# Fitting a helical minibinder to a dihydroneopterin aldolase/epimerase domain

The site on this target, a dihydroneopterin aldolase/epimerase domain-containing protein from Betaproteobacteria, posed a mixed chemical problem. Exposed hydrophobic side chains lay among aspartates, arginines and open loop backbone, so a binder had to cover nonpolar surface while accommodating charges of both signs.

Target sequence: MLAEIFLRDFVFDCFIGIHDFERGVRQRMQLNIVLQVTRMVPPRDDIALVLDYDYLRLQTLALVKDRVFETQEYLLGKVVDIAFGHPEVIGVLVETCKPDVYPDSAGVGCRLRLSRDEYQALRQQGAWLAD

Starting binder, 86 residues: RAGFDRRWRALLRRKARRMREQLADLDPEPAEAFIRFFLRIQGNRMANELRKKGGRLSDEERIAIARRFLRQFRESVAAYKAYLRQ

Computed backbone of the complex, before any changes:
């Protein structure tokens, strides 16, 4: 069984960008996360038998608190790290979007689909975030 | 709509003036870049919220939303000055 859990259209404020004038203005970030898992339907109606997804929102807010990011790509990588922090997650689809950059666009962003095998290979090769 | 646009432009001009006053001790060129960026982002945030809420809002409700976004200028000015002191 291959199933999905998602956090959809999660909006938070963060400092992001490379310009000095951006350092004082929080910008909205819209985050979409899909987790791929191998179990979903529990044999009984018991919360202990399902995957808890609260960590996605909580750890993302902790990640961006009191911190400056230069690029969406780096922020996206940090969110992928969060998503794979739950051992049952075998794949992710993560999207960041800055909805307020342009007056004539719904936003500009980046999206990454990654299996746990690909993720682990990238980390082993030193081809993932240094920190 | 014409009434909201005129009120919105007046709010932007007033806010820019207040921000210039609070940034008067800084070089004017970087301060103007910061002010323009703040007003651009807050304007786009407001436009996006108004679009999501649809056309059901009165002009007074639209102005209230605009004021909410523009009130953030105090925090933004403080954060910008803190960054410059580093």
């Amino acid at each position: 069984m291959l199933a999905e859990i998602f956090l959809r259209d999660f909006v938070f404020d963060c400092f992001i960008g490379i310009h000095d004038f951006e350092r004082g203005v929080r910008q909205r970030m819209q985050l979409n996360i899909v987790l791929q898992v191998t179990r979903m339907v529990p044999p009984r109606d018991d919360i202990a038998l399902v995957l808890d997804y609260d960590y996605l929102r909580l750890q993302t807010l902790a990640l961006v608190k009191d911190r400056v990011f230069e690029t969406q790509e780096y922020l996206l990588g940090k969110v992928v790290d969060i998503a794979f922090g739950h051992p049952e997650v075998i794949g992710v689809l993560v999207e960041t979007c800055k909805p307020d950059v342009y007056p004539d666009s719904a936003g500009v962003g980046c999206r990454l689909r990654l299996s746990r095998d690909e993720y682990q290979a990238l980390r082993q090769q030193g081809a993932w975030l240094a920190d | 709509r014409a009434g909201f646009d005129r009120r919105w432009r007046a709010l932007l001009r007033r806010k820019a003036r207040r921000m210039r006053e609070q940034l008067a001790d800084l070089d004017p060129e970087p301060a103007e870049a910061f002010i323009r960026f703040f007003l651009r982002i807050q304007g786009n945030r407001m436009a996006n919220e108004l679009r999501k809420k649809g056309g059901r809002l009165s002009d007074e409700e639209r102005i209230a939303i605009a004021r909410r976004f523009l009130r953030q200028f105090r925090e933004s000015v403080a954060a910008y000055k803190a960054y410059l002191r580093q």

All structures here were computed, and every effect on binding was a judgment drawn from a predicted interface, never a measurement.

The starting binder met the target with its second and third helices. On helix 2, binder A33, F34, F37, F38 and I41 covered a patch around target F21 and V25. Further along, binder R40, N44 and N48 hydrogen-bonded to the target loop from P99 to V101, and binder R45 formed a salt bridge with target D13. On helix 3, binder S76, A79 and Y83 faced target F15, D20, R23 and G24. Each round altered the working design, the best one found up to that point.

## The two helices around target G24 and V25

Round 1 made the substitution A79T in helix 3, and the predicted interaction was essentially undisturbed. Threonine rested against target F15 and G24, as alanine had. Binder Y80 gained contact with target F21, while binder I41 lost target V25 and binder R45 lost its hydrogen bond to the backbone of target R26. These shifts may have cancelled out. The starting sequence remained the working design.

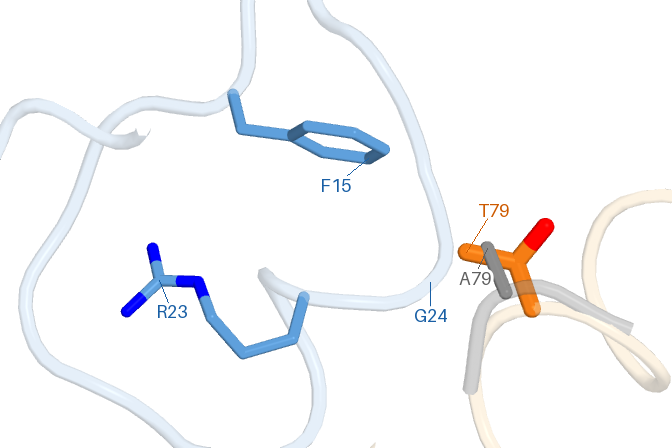
The A79T substitution beside target F15, R23 and G24, with the old side chain in gray, the new one in orange and target residues in blue. Each close-up shows one of several predicted models, with close polar atoms joined by dashes; the text follows the consensus of the predictions, so the two can differ.

Round 2 combined F37M, R45S and E75S, giving a binder expected to hold the target far less avidly than the working design. It could not be placed reliably on the target. Binder F37 had spanned target F21, E22, V25 and Q27, R45 had paired with target D13, and E75 had only grazed target R26. Losing a broad aromatic face together with a salt bridge was a plausible cause, although the individual effects could not be separated. The substitutions were dropped.

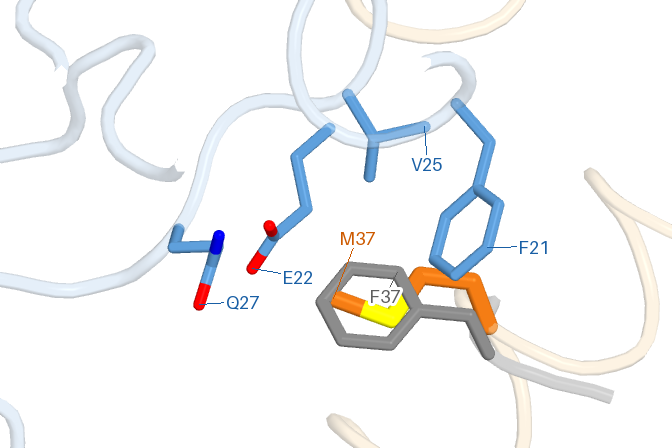
The F37M substitution with target F21, E22, V25 and Q27.

Round 3 introduced K15G, A33E and S76A, and this variant was predicted to associate more readily than the working design. Binder position 15, in helix 1, had no consistent target contact with either residue. Binder E33 lay against target F21, as alanine had. A76 gave up the serine's hydrogen bond to the backbone of target G24 and merely brushed G24 and V25. Binder N44 added a hydrogen bond to the backbone of target V101, while binder F34, I41 and R45 lost contact with target G24, V25 and the R26 backbone, respectively. The contacts did not clearly explain the gain, and no single substitution could be credited. All three entered the working design.

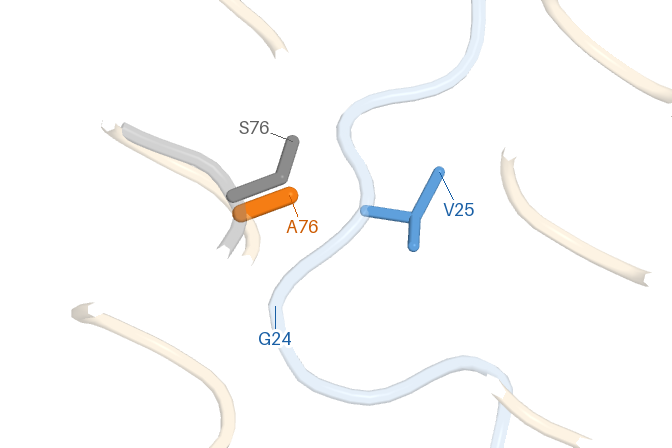
The S76A substitution next to target G24 and V25.

Round 4 tested F38W in helix 2, which rendered the binder less potent in the prediction. Tryptophan kept the phenylalanine's contact with target V25, and binder F34 regained target G24. The larger ring reached nothing new and may have fitted less comfortably, but the contacts showed no clear cause. F38 was kept.

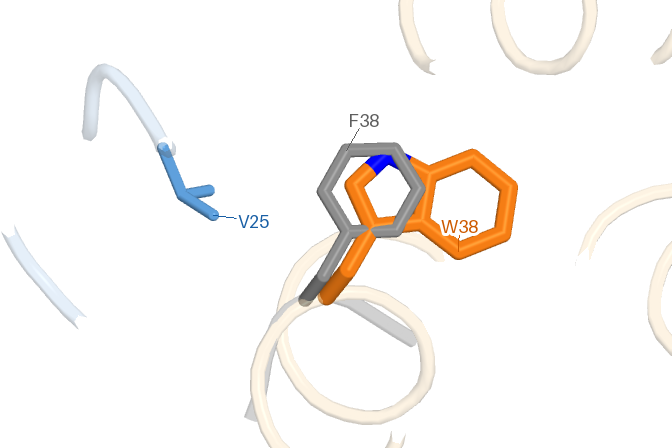
The F38W substitution beside target V25.

## The rim and the target loop around D100

In round 5, R51P left the modelled interaction about as strong as before. Binder R51, in helix 2, had hydrogen-bonded to the backbone of target P103, whereas proline made no lasting contact. Binder Q72 picked up a hydrogen bond to target D13. The arginine's bond therefore seemed dispensable or replaceable, even with a residue that usually strains a helix. The working design did not change.

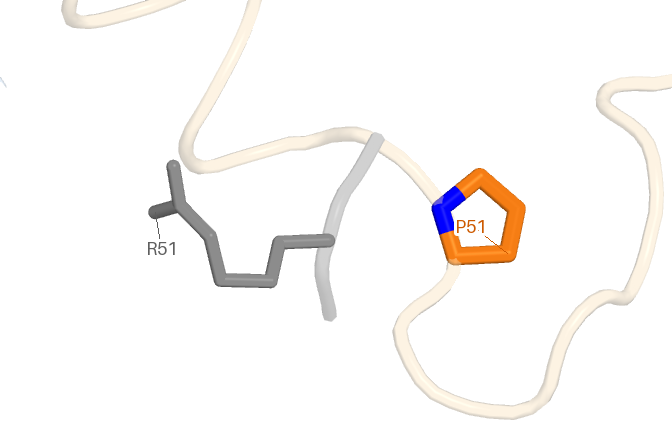
The R51P substitution, with the earlier binder superimposed on the new pose and no target residue near enough to draw.

Round 6 placed E75T in helix 3, and the resulting binder was expected to bind less avidly than the working design. Glutamate had only skimmed target G24, and threonine had no stable contact. Binder F34 gained target G24 and binder R51 bonded to the backbone of target S105, without making up the difference. So light a lost contact explained little, though the removal of a negative charge near target R26 may have mattered. E75 stayed.

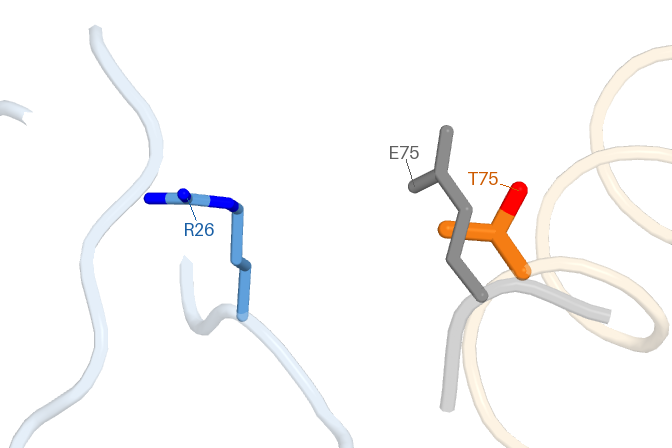
The E75T substitution near target R26.

Round 7 brought together R40V, N44F and Y83Q, a variant predicted to associate far less readily than the working design. No dependable bound arrangement emerged. Binder R40 had been in marginal contact with target V101. N44 had hydrogen-bonded to the backbone of target D100 and V101 while lying against D100 and P103, and Y83 had hydrogen-bonded to target D20. A phenylalanine side chain cannot replace the asparagine's backbone bonds, but the loss could not be assigned to one position. None of the three was retained.

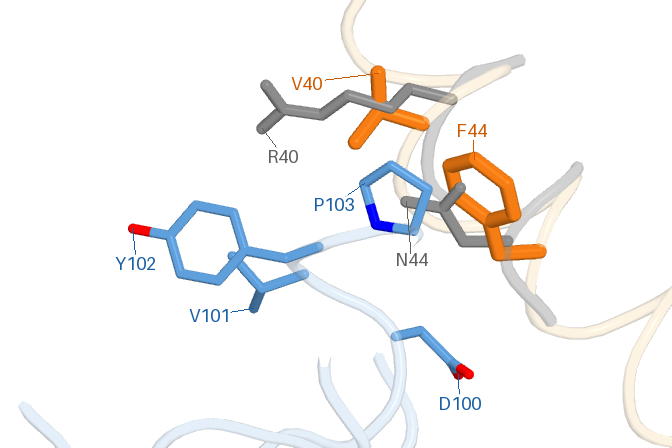
The N44F and R40V substitutions facing target D100, V101, Y102 and P103.

Round 8 combined E33K, N44D and A76P, which together made the binder less potent as modelled. Binder K33 still lay against target F21, and P76 still brushed target G24 and V25. D44, however, lost the asparagine's backbone hydrogen bonds and kept only faint contact with target D100. Binder R45 also slipped off D100, although it regained the backbone of target R26 and binder I41 regained target V25. Aspartate lacks the amide's hydrogen-bond donor and could repel D100, making it a reasonable suspect. The charge reversal or the proline within helix 3 could also have contributed. The set was discarded.

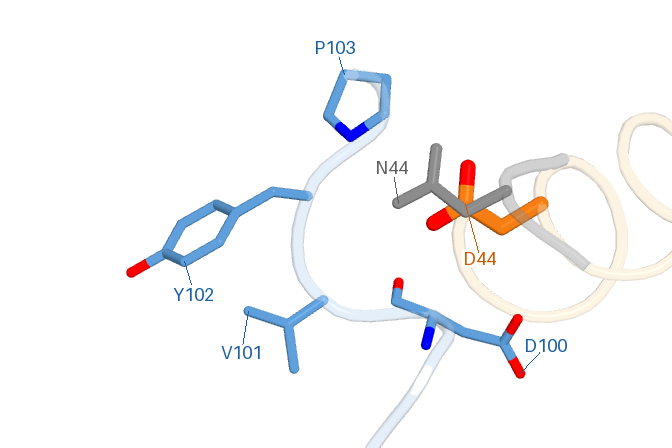
The N44D substitution facing target D100, V101, Y102 and P103.

## The target surface from D20 to G24

In round 9, Y83E severely undermined the computed interaction. Binder Y83, near the end of helix 3, had hydrogen-bonded to target D20 and lain against both D20 and R23. Glutamate retained only the R23 contact. Binder I41 and Y80 gained contacts with target V25 and F21, respectively, but these did not compensate. The lost grip on D20 probably mattered, perhaps compounded by placing one carboxylate near another. Tyrosine was kept.

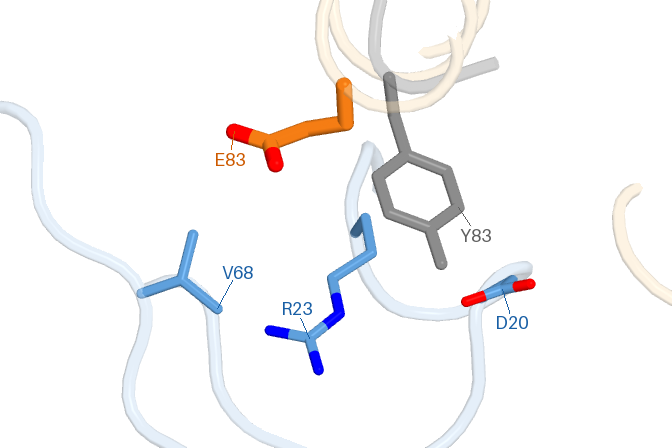
The Y83E substitution with target D20, R23 and V68.

Round 10 tried Y83I, and this binder was predicted to bind less avidly than the working design. Isoleucine also touched target R23 and lost D20. Binder A79 reached target F15, and binder Y80 reached target D20 and F21. The penalty was smaller than with glutamate, consistent with a neutral residue avoiding repulsion while still lacking the tyrosine's reach and hydroxyl. Y83 again stayed.

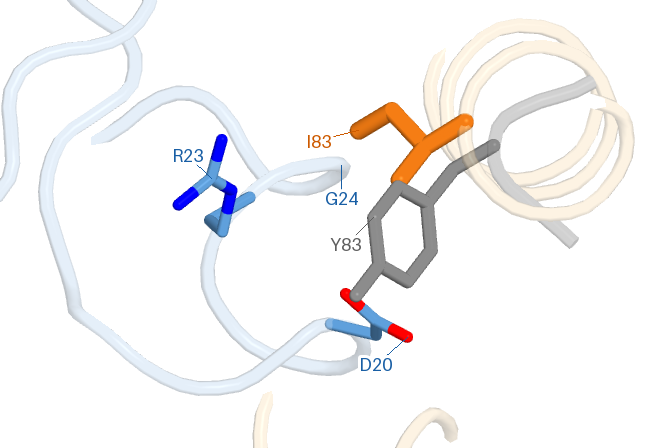
The Y83I substitution with target D20, R23 and G24.

Round 11 made F34V in helix 2, and the variant was expected to associate far less readily than the working design. Binder F34 had bridged target F21 and V25, whereas valine reached only F21. No other contacts changed, which suggested that a large side chain was needed to cover this hydrophobic patch. Valine's poorer fit to helices may have added to the cost. F34 was retained.

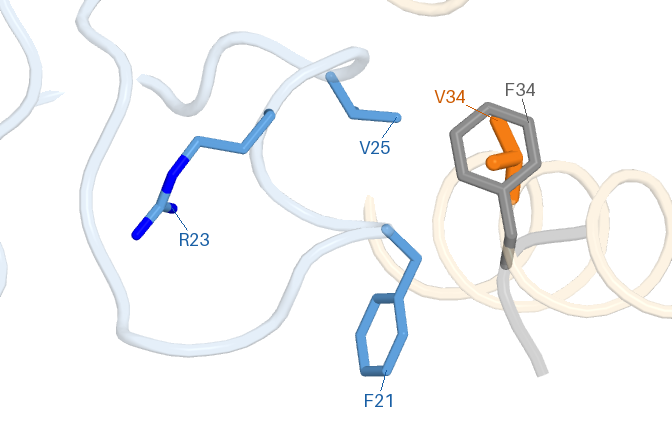
The F34V substitution with target F21, R23 and V25.

Round 12 returned to A79T, now alongside K15G, A33E and S76A, and it made the binder more potent in the prediction. Threonine lay against target G24, as alanine had, so the differences appeared elsewhere. Binder I41 regained target V25, Q72 hydrogen-bonded to target D13, and E75 settled against target R26. The extra bulk may have subtly reseated helix 3. Since the same substitution had been neutral in round 1, its value appeared to depend on the surrounding sequence. T79 joined the working design.

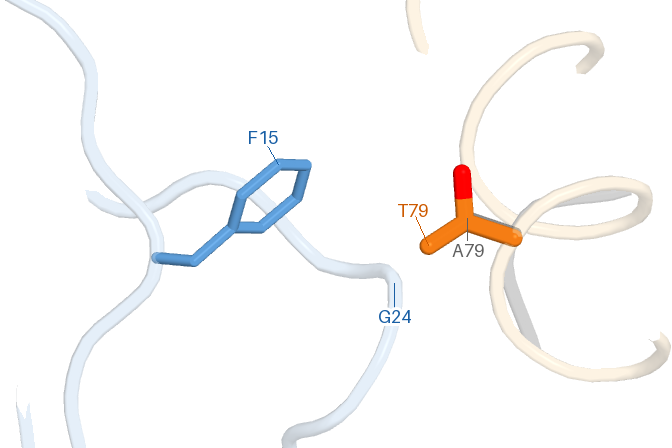
The A79T substitution beside target F15 and G24.

In round 13, F34R, R40H and I41V together greatly weakened the predicted interaction, leaving no trustworthy pose. Binder F34 had covered target F21 and V25, I41 had rested on target V25 and Q27, and R40 had only grazed target V101. A charge on the hydrophobic patch and a shorter side chain nearby probably suited this surface poorly. That reading agreed with round 11, though no substitution was isolated here. All three were dropped.

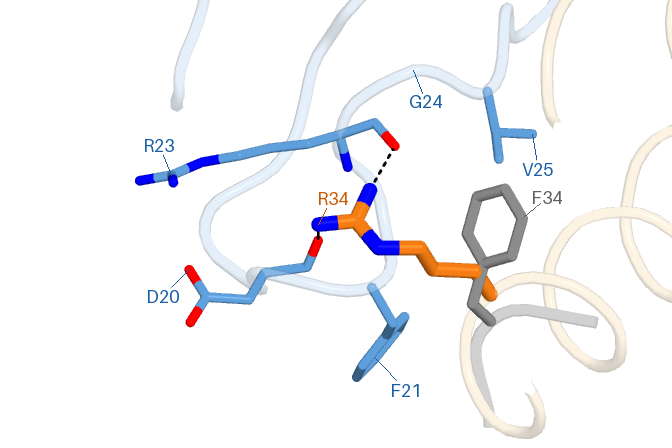
The F34R substitution with target D20, F21, R23, G24 and V25.

## The target's arginines

Round 14 tested E75Q, giving a binder expected to bind less avidly than the working design. By now binder E75 lay along target R26 and formed a salt bridge with it. Glutamine, similar in size but neutral, kept no regular target contact. The contacts of binder I41 with target V25 and binder Q72 with target D13 also disappeared, while I41 gained target D100 and binder Y80 gained target F21. Taken with E75T, this pointed to the negative charge as the useful feature. E75 was kept.

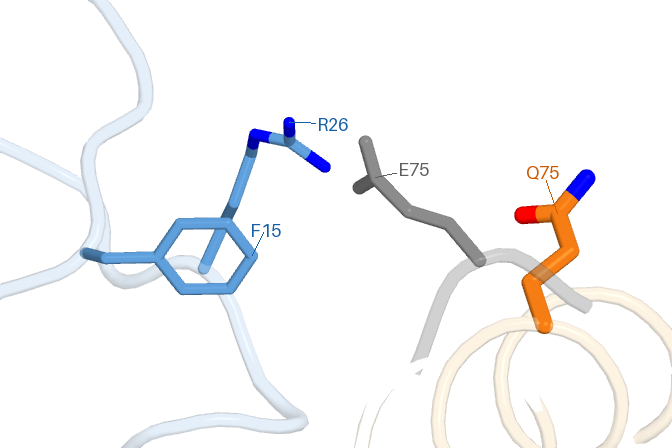
The E75Q substitution with target F15 and R26.

Round 15 introduced E49D in helix 2, and the variant was predicted to associate more readily than the working design. Glutamate had made no persistent target contact, but aspartate formed a salt bridge with target R28. Binder E75 also gained contact with target F15. Because the charge was unchanged, the shorter side chain probably positioned its carboxylate better. It may also have eased the repulsion between target R28 and binder R45. D49 was carried into the working design.

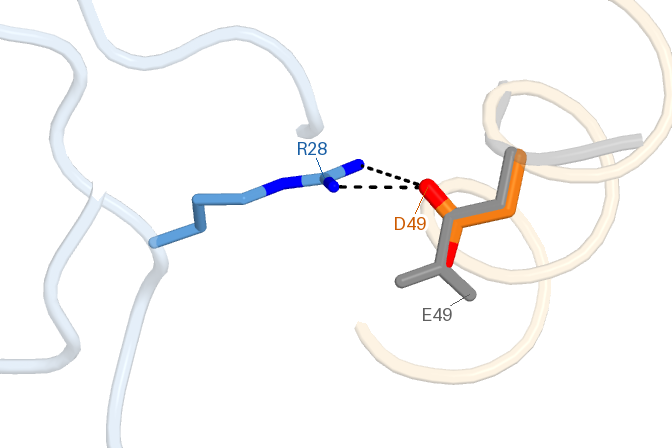
The E49D substitution beside target R28.

Round 16 made Y83R, which rendered the binder far less potent as modelled. Arginine lay against target F15 and R23 and hydrogen-bonded to the R23 backbone, but it lost target D20 despite their opposite charges. Binder T79 gained target F15, and binder Y80 gained target D20 and F21. Meanwhile binder Q72 lost target D13, and binder E75 lost its packing against target F15 and R26. Acidic, aliphatic and basic replacements had all forfeited the hydrogen bond to D20, suggesting that the tyrosine's geometry counted for more than charge. The substitution was not kept.

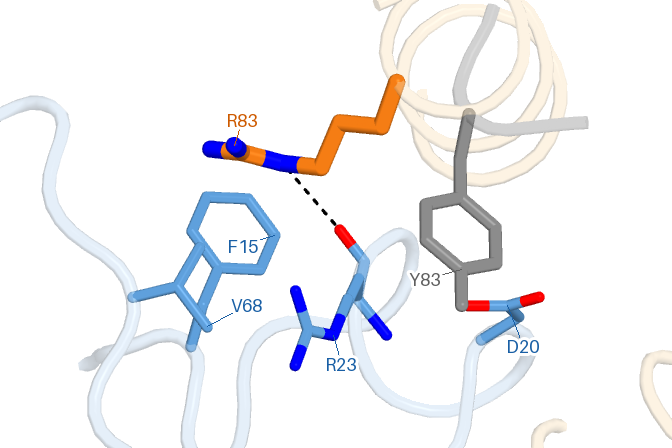
The Y83R substitution with target F15, D20, R23 and V68.

## What the target wants from a binder

The best design came from round 15 and carried K15G, A33E, E49D, S76A and A79T. Its interface was modelled with confidence, and it was predicted to bind far better than the starting design.

Final binder: RAGFDRRWRALLRRGARRMREQLADLDPEPAEEFIRFFLRIQGNRMANDLRKKGGRLSDEERIAIARRFLRQFREAVATYKAYLRQ

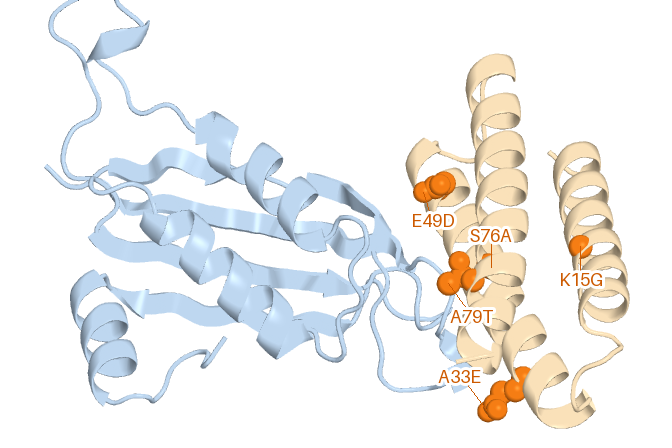
The whole final complex, with the target in pale blue, the binder in pale orange and side chains that differ from the start as orange spheres.

The predictions favored an aromatic cover for target F21 and V25, supplied by binder F34, F37 and F38. Position 34 preferred phenylalanine to the smaller valine, and position 38 preferred it to the larger tryptophan. On helix 3, the clearest preference was for tyrosine at binder position 83, hydrogen-bonded to target D20 and lying against R23. Threonine at 79, over target G24, helped only in the later background.

Around that core, the predictions favored well-placed acids, with binder E75 opposite target R26 and binder D49 opposite target R28. Binder N44 and N48 offered neutral amides to the target loop from P99 to V101, and binder R45 paired with target D13. The case for F37, N44 and R45 rested on contacts and combined substitutions, and that for N48 on contacts alone.

The changes to avoid, as predicted, were shrinking F34, enlarging F38, neutralizing E75 and replacing Y83. Extra contacts elsewhere did not make up for losing the tyrosine's bond to target D20 or the glutamate's charge beside target R26.